The target was a bacterial 4-fold beta flower domain-containing protein.

Target sequence: MRLVHLHLKRSVMSNELNPFPENEITPFYDSSGHALFYLHSDGKYFYHYDGTPIAYLYNHQCIISYLGQYLGWLHNGSIIDYKNGRYAFFTSHSSDGVSRPGRKSKPSRSSRQSRPAESSRMSRPSRPSRSSGWSENSNMTFFPNY

Starting antibody Fv, with VH and VL each numbered sequentially: VH: QVQLQQSDAELVKPGASVKISCKASGYTFTRHEMHWAKQKPEQGLEWIGYIDPYFGNTKYNEKFKGKATLTADKSSSTAYMQLNSLTSEDSAVYFCKRNHSGHWGQGTTLTVSS VL: DIQMTQSPASLSVSVGETVTITCRASENIRKLLAWYQQKQGKSPQLLVYAASKLADGVPSRFSGSGSGTQYSLKINSLQSEDFGSYYCQHFLGAPFTFGGGTRLEIK

Predicted structure:
Amino acid sequence: MRLVHLHLKRSVMSNELNPFPENEITPFYDSSGHALFYLHSDGKYFYHYDGTPIAYLYNHQCIISYLGQYLGWLHNGSIIDYKNGRYAFFTSHSSDGVSRPGRKSKPSRSSRQSRPAESSRMSRPSRPSRSSGWSENSNMTFFPNY
Amino acid sequence: QVQLQQSDAELVKPGASVKISCKASGYTFTRHEMHWAKQKPEQGLEWIGYIDPYFGNTKYNEKFKGKATLTADKSSSTAYMQLNSLTSEDSAVYFCKRNHSGHWGQGTTLTVSS
Amino acid sequence: DIQMTQSPASLSVSVGETVTITCRASENIRKLLAWYQQKQGKSPQLLVYAASKLADGVPSRFSGSGSGTQYSLKINSLQSEDFGSYYCQHFLGAPFTFGGGTRLEIK
Repeated sequence: MRLVHLHLKRSVMSNELNPFPENEITPFYDSSGHALFYLHSDGKYFYHYDGTPIAYLYNHQCIISYLGQYLGWLHNGSIIDYKNGRYAFFTSHSSDGVSRPGRKSKPSRSSRQSRPAESSRMSRPSRPSRSSGWSENSNMTFFPNY
Repeated sequence: QVQLQQSDAELVKPGASVKISCKASGYTFTRHEMHWAKQKPEQGLEWIGYIDPYFGNTKYNEKFKGKATLTADKSSSTAYMQLNSLTSEDSAVYFCKRNHSGHWGQGTTLTVSS
Repeated sequence: DIQMTQSPASLSVSVGETVTITCRASENIRKLLAWYQQKQGKSPQLLVYAASKLADGVPSRFSGSGSGTQYSLKINSLQSEDFGSYYCQHFLGAPFTFGGGTRLEIK
């Protein structure tokens, strides 16, 4: 077997692991390119730019509300919506998938509020088939209780 | 339908360890956290911790850190709780329960006697 | 840790009566609360989840209510099979503590 075939036959790297560098914030953009929220530099906690804690990243992969709901999962640097399998948000690390608009200027970050307690996680849902196209929830309605 | 079948009652000496099993059937084992609780005779319930069988993540009540170790075997759909350095205070009925549902195991009675 | 204070600790009542059992949480638990029934020598059984939603197969004489820090389980027209122990449990953040229990006995 040739070296090229060995390279092509290697296992697909996990597209669902957090690709974001530690010690940097990561802005998340909606389907129109507006920066709505960010992943804090700890690589775990999501905040709206007004400082509100809105969700956390579970096992480097799943976006969970503080009410314990599975909201989405990471795929190639984007968030996929658990409700419909469509793209909810993207980053500068996003690749493949849906056509992405240009990223607009980020808002100023307000001071982060204290995080609430994490509720017991609900049952992990079956994933809908991932599909091209933007979720109708590519906005802050994605996050319950924001 | 959904069943959580726990291992038989144990009678052990102080200082020993025990491993209690909880075999799940009738549902997709890896989609639900498995929780554990302790109940002393004629007393209330204490939450011990959980395991996520899909990712292997655990969370413990601080009171049980070092006492309990939670594991899961996906291939047998079985969750386990090991209790170490047993004392008479560990004598209780131990339950597994599926998170966010009404499904509990039948309980495993542990008696620690010198 | 969120503490759950359940009352009364015990109650002696007759078939046909109506009872209310309460749980007070040390902080707002956002209706993330379940109620369980436990018969002697058996495992607990879910009655109510999300503070007010009746579990499948549970008779309509059971109802849950409350918000914030105050929650109640109400049993209308007690039946002989309703005697046993009752517990609440919250689900807002680990540890997911239980109330101390209420023993419901026949008078």

All structures and binding effects described here were predicted by computer, and none was measured in a laboratory.

The first design swapped VL leucine 32 to glutamine in CDR-L1, where the leucine only grazed the target's Leu67 and Ser119. Carrying this swap, the binder was predicted to bind far better than the starting design. The glutamine hydrogen-bonded to target Ser119, and packing against that serine passed from VL Phe96 to VL Leu92. An amide probably suited this polar loop better than a hydrocarbon did. The swap was kept.

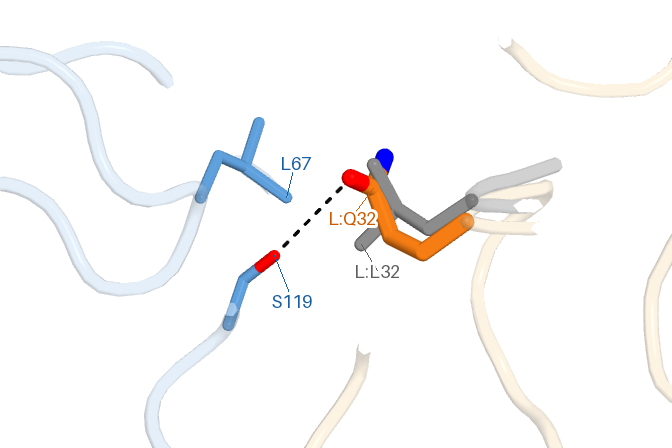
VL leucine 32 to glutamine, with the old side chain gray, the new one orange, and target Leu67 and Ser119 blue. These views use one predicted model apiece and draw its polar contacts as dashes; the description keeps to bonds found in a majority of the models.

Next came VH arginine 31 to glutamine in CDR-H1. The arginine lay against target Ser126 and made a backbone-to-backbone hydrogen bond with target Arg124, whose positive charge sat near its own. The swap yielded a binder expected to grip more firmly than the best design so far. Gln31 kept that bond and added hydrogen bonds to the target's Arg124 backbone and Ser126, although VH His100 lost its packing on target Met122. Trading likely repulsion for polar contacts could explain the gain. This swap was also carried forward.

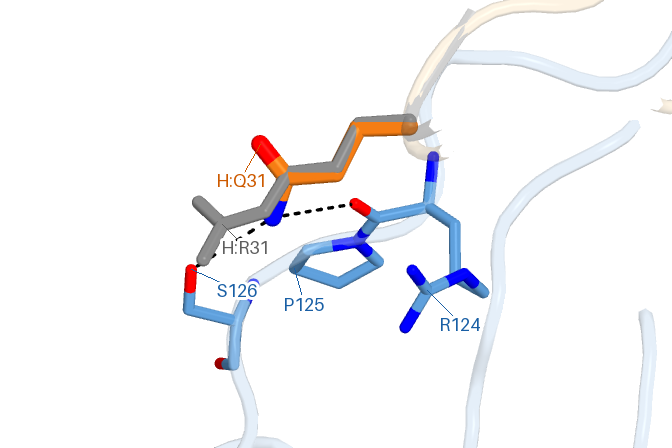
VH arginine 31 to glutamine, beside target Arg124, Pro125 and Ser126.

VH glutamate 33 to isoleucine was then paired with VH aspartate 52 to valine. The glutamate rested against target Arg121 in a salt bridge, and the aspartate, in CDR-H2, hydrogen-bonded to target Tyr58. Modelled with the target, this variant was seemingly a far weaker binder, with no dependable pose. Neither hydrophobic side chain could have replaced those polar contacts, but the blame could not be divided. Both swaps were dropped.

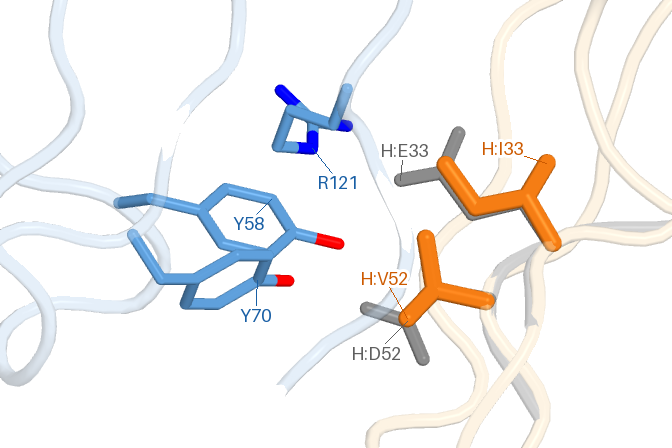
VH glutamate 33 to isoleucine and aspartate 52 to valine, overlaid on the earlier pose with target Tyr58, Tyr70 and Arg121.

Another design combined VH aspartate 52 to tryptophan with VH histidine 100 to glutamine. The aspartate bonded to target Tyr58, while the CDR-H3 histidine lay against target Ser120 and hydrogen-bonded to its backbone. With both swaps present, predicted binding appeared greatly diminished. The binder could not be placed reliably. Tryptophan's bulk or the loss of either original contact may have been responsible, and neither swap was kept.

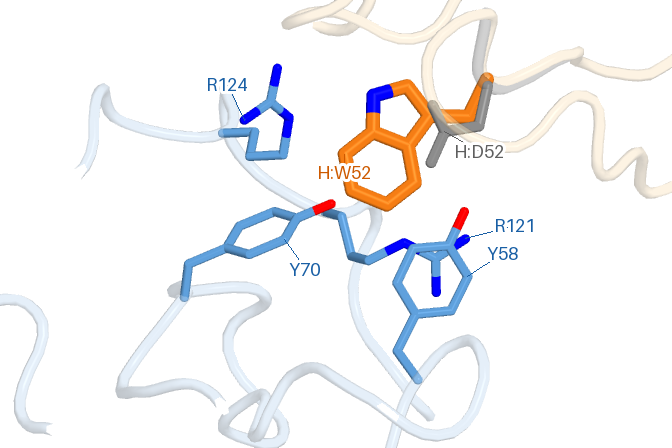
VH aspartate 52 to tryptophan, overlaid on the earlier pose with target Tyr58, Tyr70, Arg121 and Arg124.

In CDR-L3, VL glycine 93 to leucine put a side chain where the binder only skimmed target Ala117 and Glu118. The swap weakened predicted binding. Leu93 packed against target Ala117, VL Arg30 bonded to that alanine's backbone, and VH His100 traded packing on target Ser120 for contacts with Arg121 and Met122. These contacts did not explain the decline, though the loop may have needed glycine's backbone freedom. Glycine stayed.

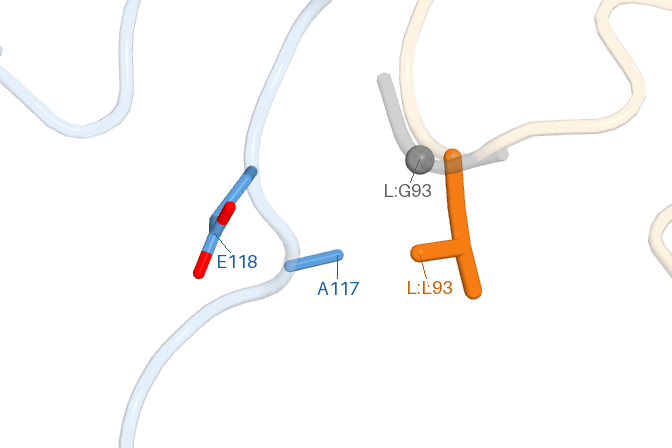
VL glycine 93 to leucine, beside target Ala117 and Glu118.

VH glutamine 31 to leucine revisited the residue that hydrogen-bonded to the target's Arg124 backbone and Ser126. Carrying leucine, the binder was predicted to bind far worse than the best design so far. Of those bonds, only the backbone-to-backbone one survived, and VH His100 regaining target Met122 did not compensate. Since leucine was also uncharged, glutamine's advantage probably involved its hydrogen bonding as well as its neutrality. Glutamine was retained.

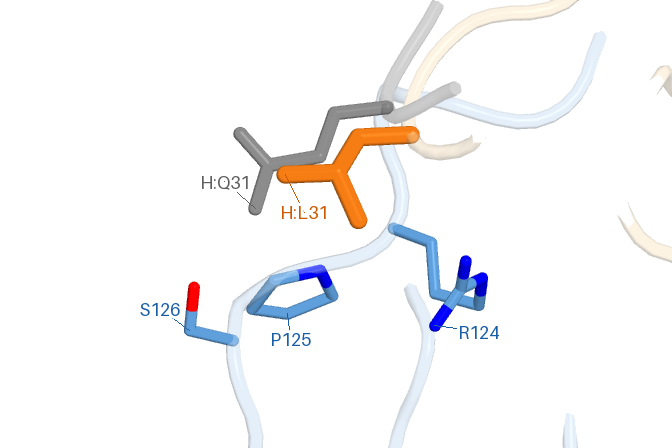
VH glutamine 31 to leucine, beside target Arg124, Pro125 and Ser126.

VL leucine 92 to valine shortened a side chain that rested on target Ala117. It yielded a binder expected to grip about as firmly as the best design so far. Valine merely brushed target Ala117 and Ser119, suggesting that leucine's packing had been worth little. The swap was not adopted.

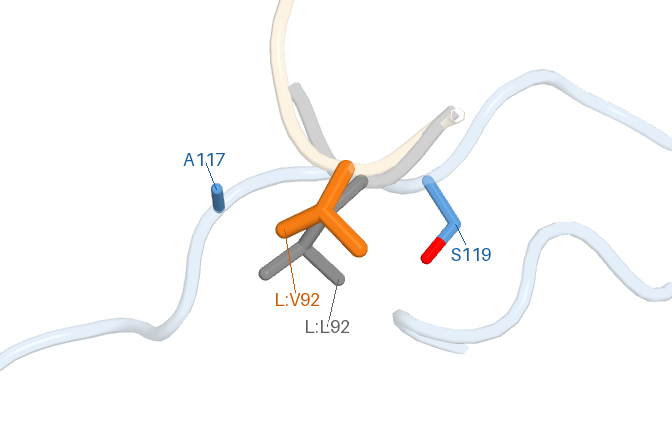
VL leucine 92 to valine, beside target Ala117 and Ser119.

VL glycine 93 to leucine returned alongside VL alanine 94 to tyrosine. Both original residues lightly touched target Glu118, and the glycine also skimmed Ala117. The modelled variant was seemingly a far weaker binder and had no trustworthy pose. Leucine alone had done less harm, so tyrosine probably added to the problem, perhaps by crowding the loop. The pair was discarded.

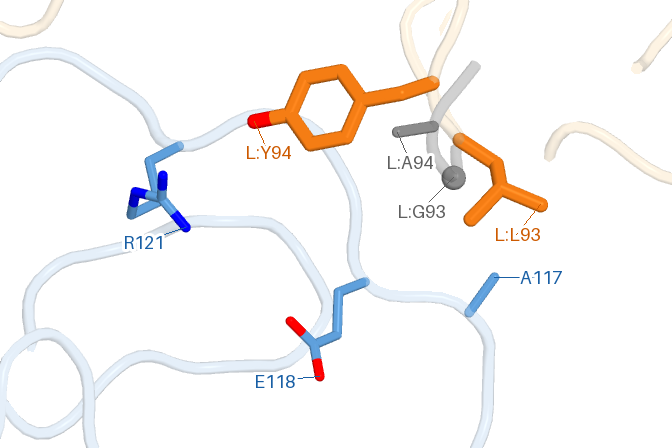
VL glycine 93 to leucine and alanine 94 to tyrosine, beside target Ala117, Glu118 and Arg121.

The following design joined VH aspartate 52 to isoleucine with VH phenylalanine 55 to leucine. The aspartate bonded to target Tyr58, and the phenylalanine covered target Tyr58, Asn59, Gln61 and Cys62, a patch lying mostly on strands. In the presence of these swaps, computed binding appeared sharply diminished. No reliable pose emerged. Removing both a hydrogen bond and a broad ring probably undermined the hold of CDR-H2, and neither swap was kept.

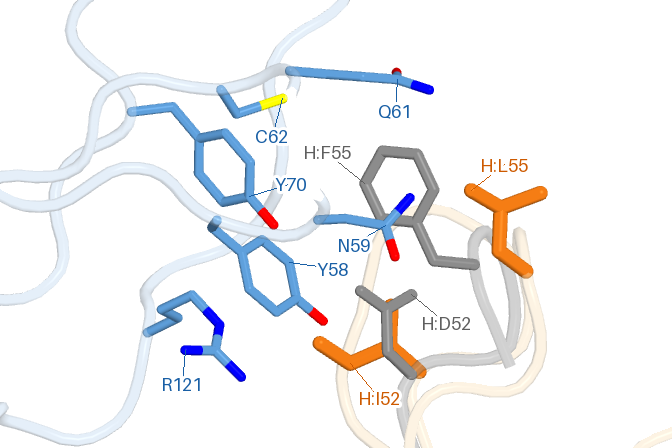
VH aspartate 52 to isoleucine and phenylalanine 55 to leucine, overlaid on the earlier pose with target Tyr58, Asn59, Gln61, Cys62, Tyr70 and Arg121.

VL phenylalanine 96 to tyrosine added a hydroxyl to a CDR-L3 ring lying against target Ser120. The swap left predicted binding essentially as it was. Tyrosine packed on the same serine, and its hydroxyl apparently found no partner on the target. Phenylalanine stayed.

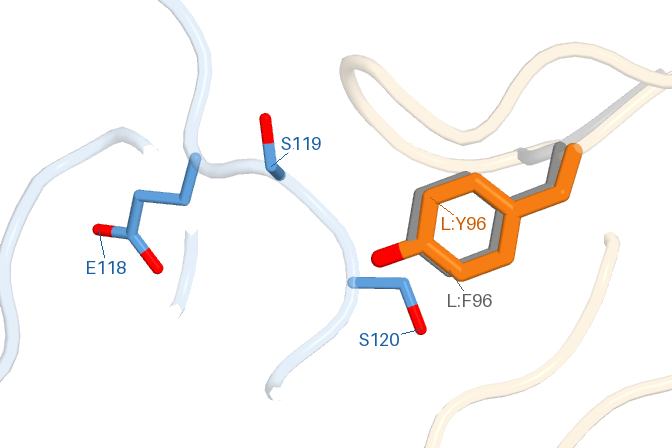
VL phenylalanine 96 to tyrosine, beside target Glu118, Ser119 and Ser120.

VH asparagine 99 to glycine removed a CDR-H3 side chain that hydrogen-bonded to target Ser120 and the Arg121 backbone. Carrying glycine, the binder was predicted to bind much like the best design so far. Gly99 made no lasting contact, but VL Arg30 and Gln32 settled against target Leu67. VL Gln32 also recovered its hydrogen bond to target Ser119, which had lapsed in the best design so far. These gains may have offset the loss. The swap was not adopted.

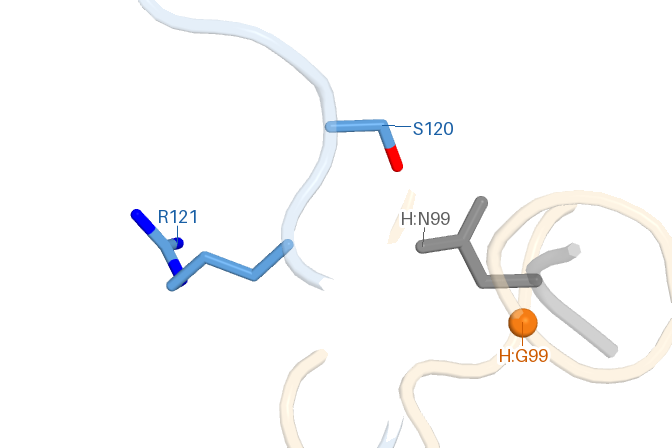
VH asparagine 99 to glycine, beside target Ser120 and Arg121.

VH tyrosine 50 to phenylalanine altered a CDR-H2 residue that hydrogen-bonded to target Arg121. This yielded a binder expected to grip about as firmly as before. The phenylalanine hardly reached the arginine, so the bond seemed dispensable, perhaps because VH Glu33 still held that target residue. Tyrosine remained.

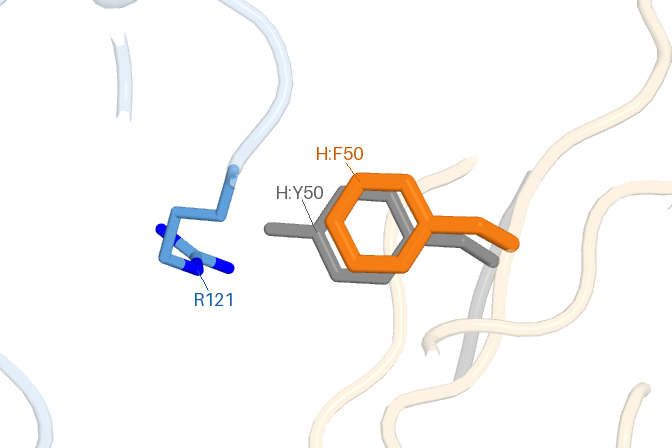
VH tyrosine 50 to phenylalanine, beside target Arg121.

VL phenylalanine 91 to leucine was tried with VL glycine 93 to asparagine. The phenylalanine packed against target Ser120 and bonded to it backbone to backbone, while the glycine skimmed target Ala117 and Glu118. The modelled variant was seemingly a far weaker binder, without a credible pose. Losing the ring, restricting the backbone at the glycine, or both could have disturbed CDR-L3. Both swaps were dropped.

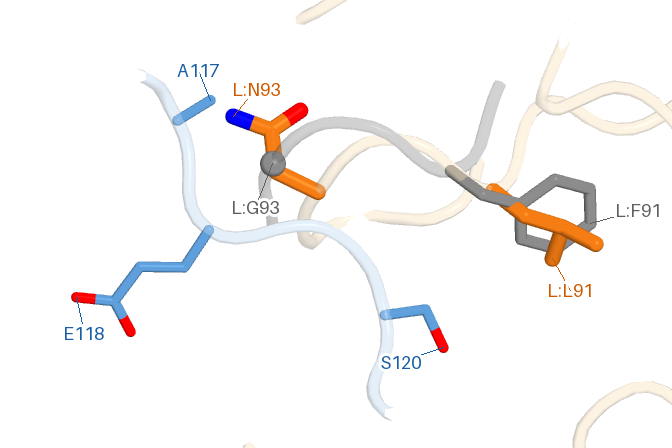
VL phenylalanine 91 to leucine and glycine 93 to asparagine, beside target Ala117, Glu118 and Ser120.

VL phenylalanine 91 to tyrosine was combined with VL leucine 92 to asparagine, changing residues that lay against target Ser120 and Ala117, respectively. With these swaps, predicted binding appeared enhanced. Tyr91 preserved the packing and backbone bond, while Asn92 only grazed target Ala117, Glu118 and Ser119. Elsewhere, VL Arg30 gained hydrogen bonds to the target's Ala117 backbone and Ser119, and VH His100 packed on target Met122. The benefit may therefore have been indirect, and neither swap could be credited alone. The pair joined the best design so far.

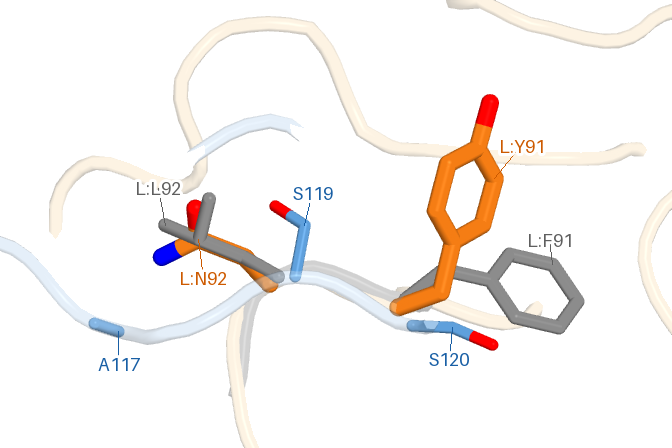
VL phenylalanine 91 to tyrosine and leucine 92 to asparagine, beside target Ala117, Ser119 and Ser120.

On this new background, VL phenylalanine 96 to tyrosine was repeated, with the phenylalanine still resting on target Ser120. The swap left computed binding about where it was. Tyrosine again made the same contact, suggesting that either ring would serve. It was not carried forward.

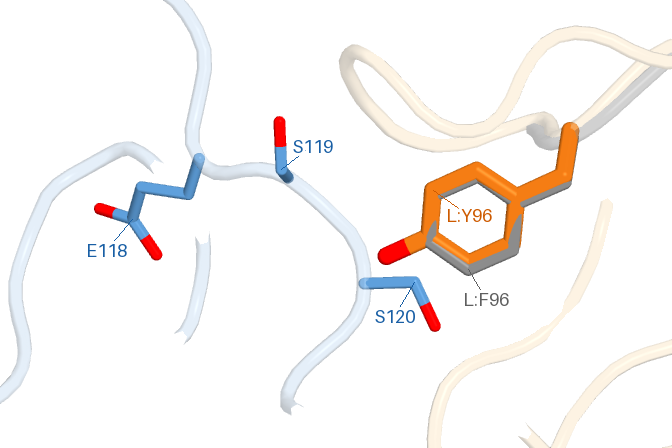
VL phenylalanine 96 to tyrosine on the updated binder, beside target Glu118, Ser119 and Ser120.

VH phenylalanine 55 to valine shrank the side chain covering target Tyr58, Asn59, Gln61 and Cys62. Carrying valine, the binder was predicted to bind worse than the best design so far. Val55 packed only on target Asn59, and VH Asn57 lost its hydrogen bond to that residue. At target Arg124, VH Asp52 gained a salt bridge, but the VH Thr30 backbone bond and VH Gln31 packing disappeared. Valine was probably too small to span the patch and support its neighbors, so phenylalanine stayed.

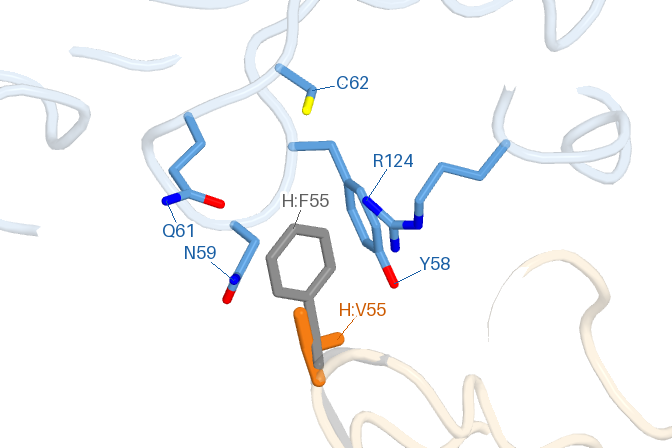
VH phenylalanine 55 to valine, beside target Tyr58, Asn59, Gln61, Cys62 and Arg124.

VH glutamate 33 to arginine reversed the charge of the residue salt-bridged to target Arg121. The resulting binder was expected to grip far less firmly than the best design so far. It took a different pose, with Arg33 hydrogen-bonded to the backbone of target Tyr146. Replacing attraction with repulsion probably disfavored the original site, consistent with the earlier decline when isoleucine replaced this acid in a paired swap. Glutamate was retained.

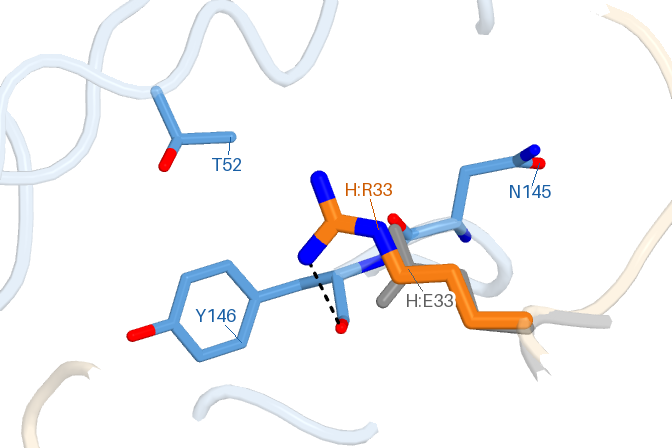
VH glutamate 33 to arginine, with the old binder overlaid on the new pose beside target Thr52, Asn145 and Tyr146.

The best design overall carried VH arginine 31 to glutamine, VL leucine 32 to glutamine, VL phenylalanine 91 to tyrosine and VL leucine 92 to asparagine. It was predicted to bind far better than the start, with a confidently modelled interface.

Final sequence: VH: QVQLQQSDAELVKPGASVKISCKASGYTFTQHEMHWAKQKPEQGLEWIGYIDPYFGNTKYNEKFKGKATLTADKSSSTAYMQLNSLTSEDSAVYFCKRNHSGHWGQGTTLTVSS VL: DIQMTQSPASLSVSVGETVTITCRASENIRKQLAWYQQKQGKSPQLLVYAASKLADGVPSRFSGSGSGTQYSLKINSLQSEDFGSYYCQHYNGAPFTFGGGTRLEIK

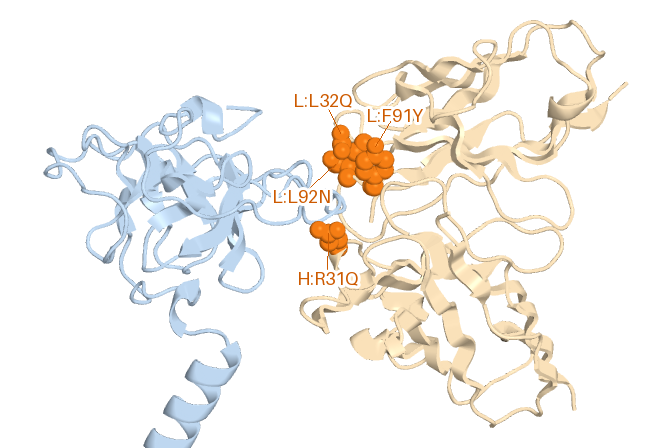
The whole final complex, with the target pale blue, the binder pale orange and the changed side chains as orange spheres.

The predictions favored a largely polar surface against the target's loop from Ala117 to Ser126. That meant an acid at VH 33 for target Arg121, a neutral amide at VH 31 for target Arg124 and Ser126, and glutamine at VL 32 beside target Leu67 and Ser119. They also favored a broad aromatic ring at VH 55 over the target's Tyr58 patch, and the VL Tyr91 and Asn92 pair near target Ser120. VH Asp52, VH His100 and a ring at VL 91 seemed worth preserving, although they were only ever removed in paired swaps. VH 50, VH 99, VL 92 and VL 96 tolerated the single swaps tried. The predictions argued against positive charge facing the target's arginines, leucine at VH 31, a smaller side chain at VH 55, and replacing VL Gly93.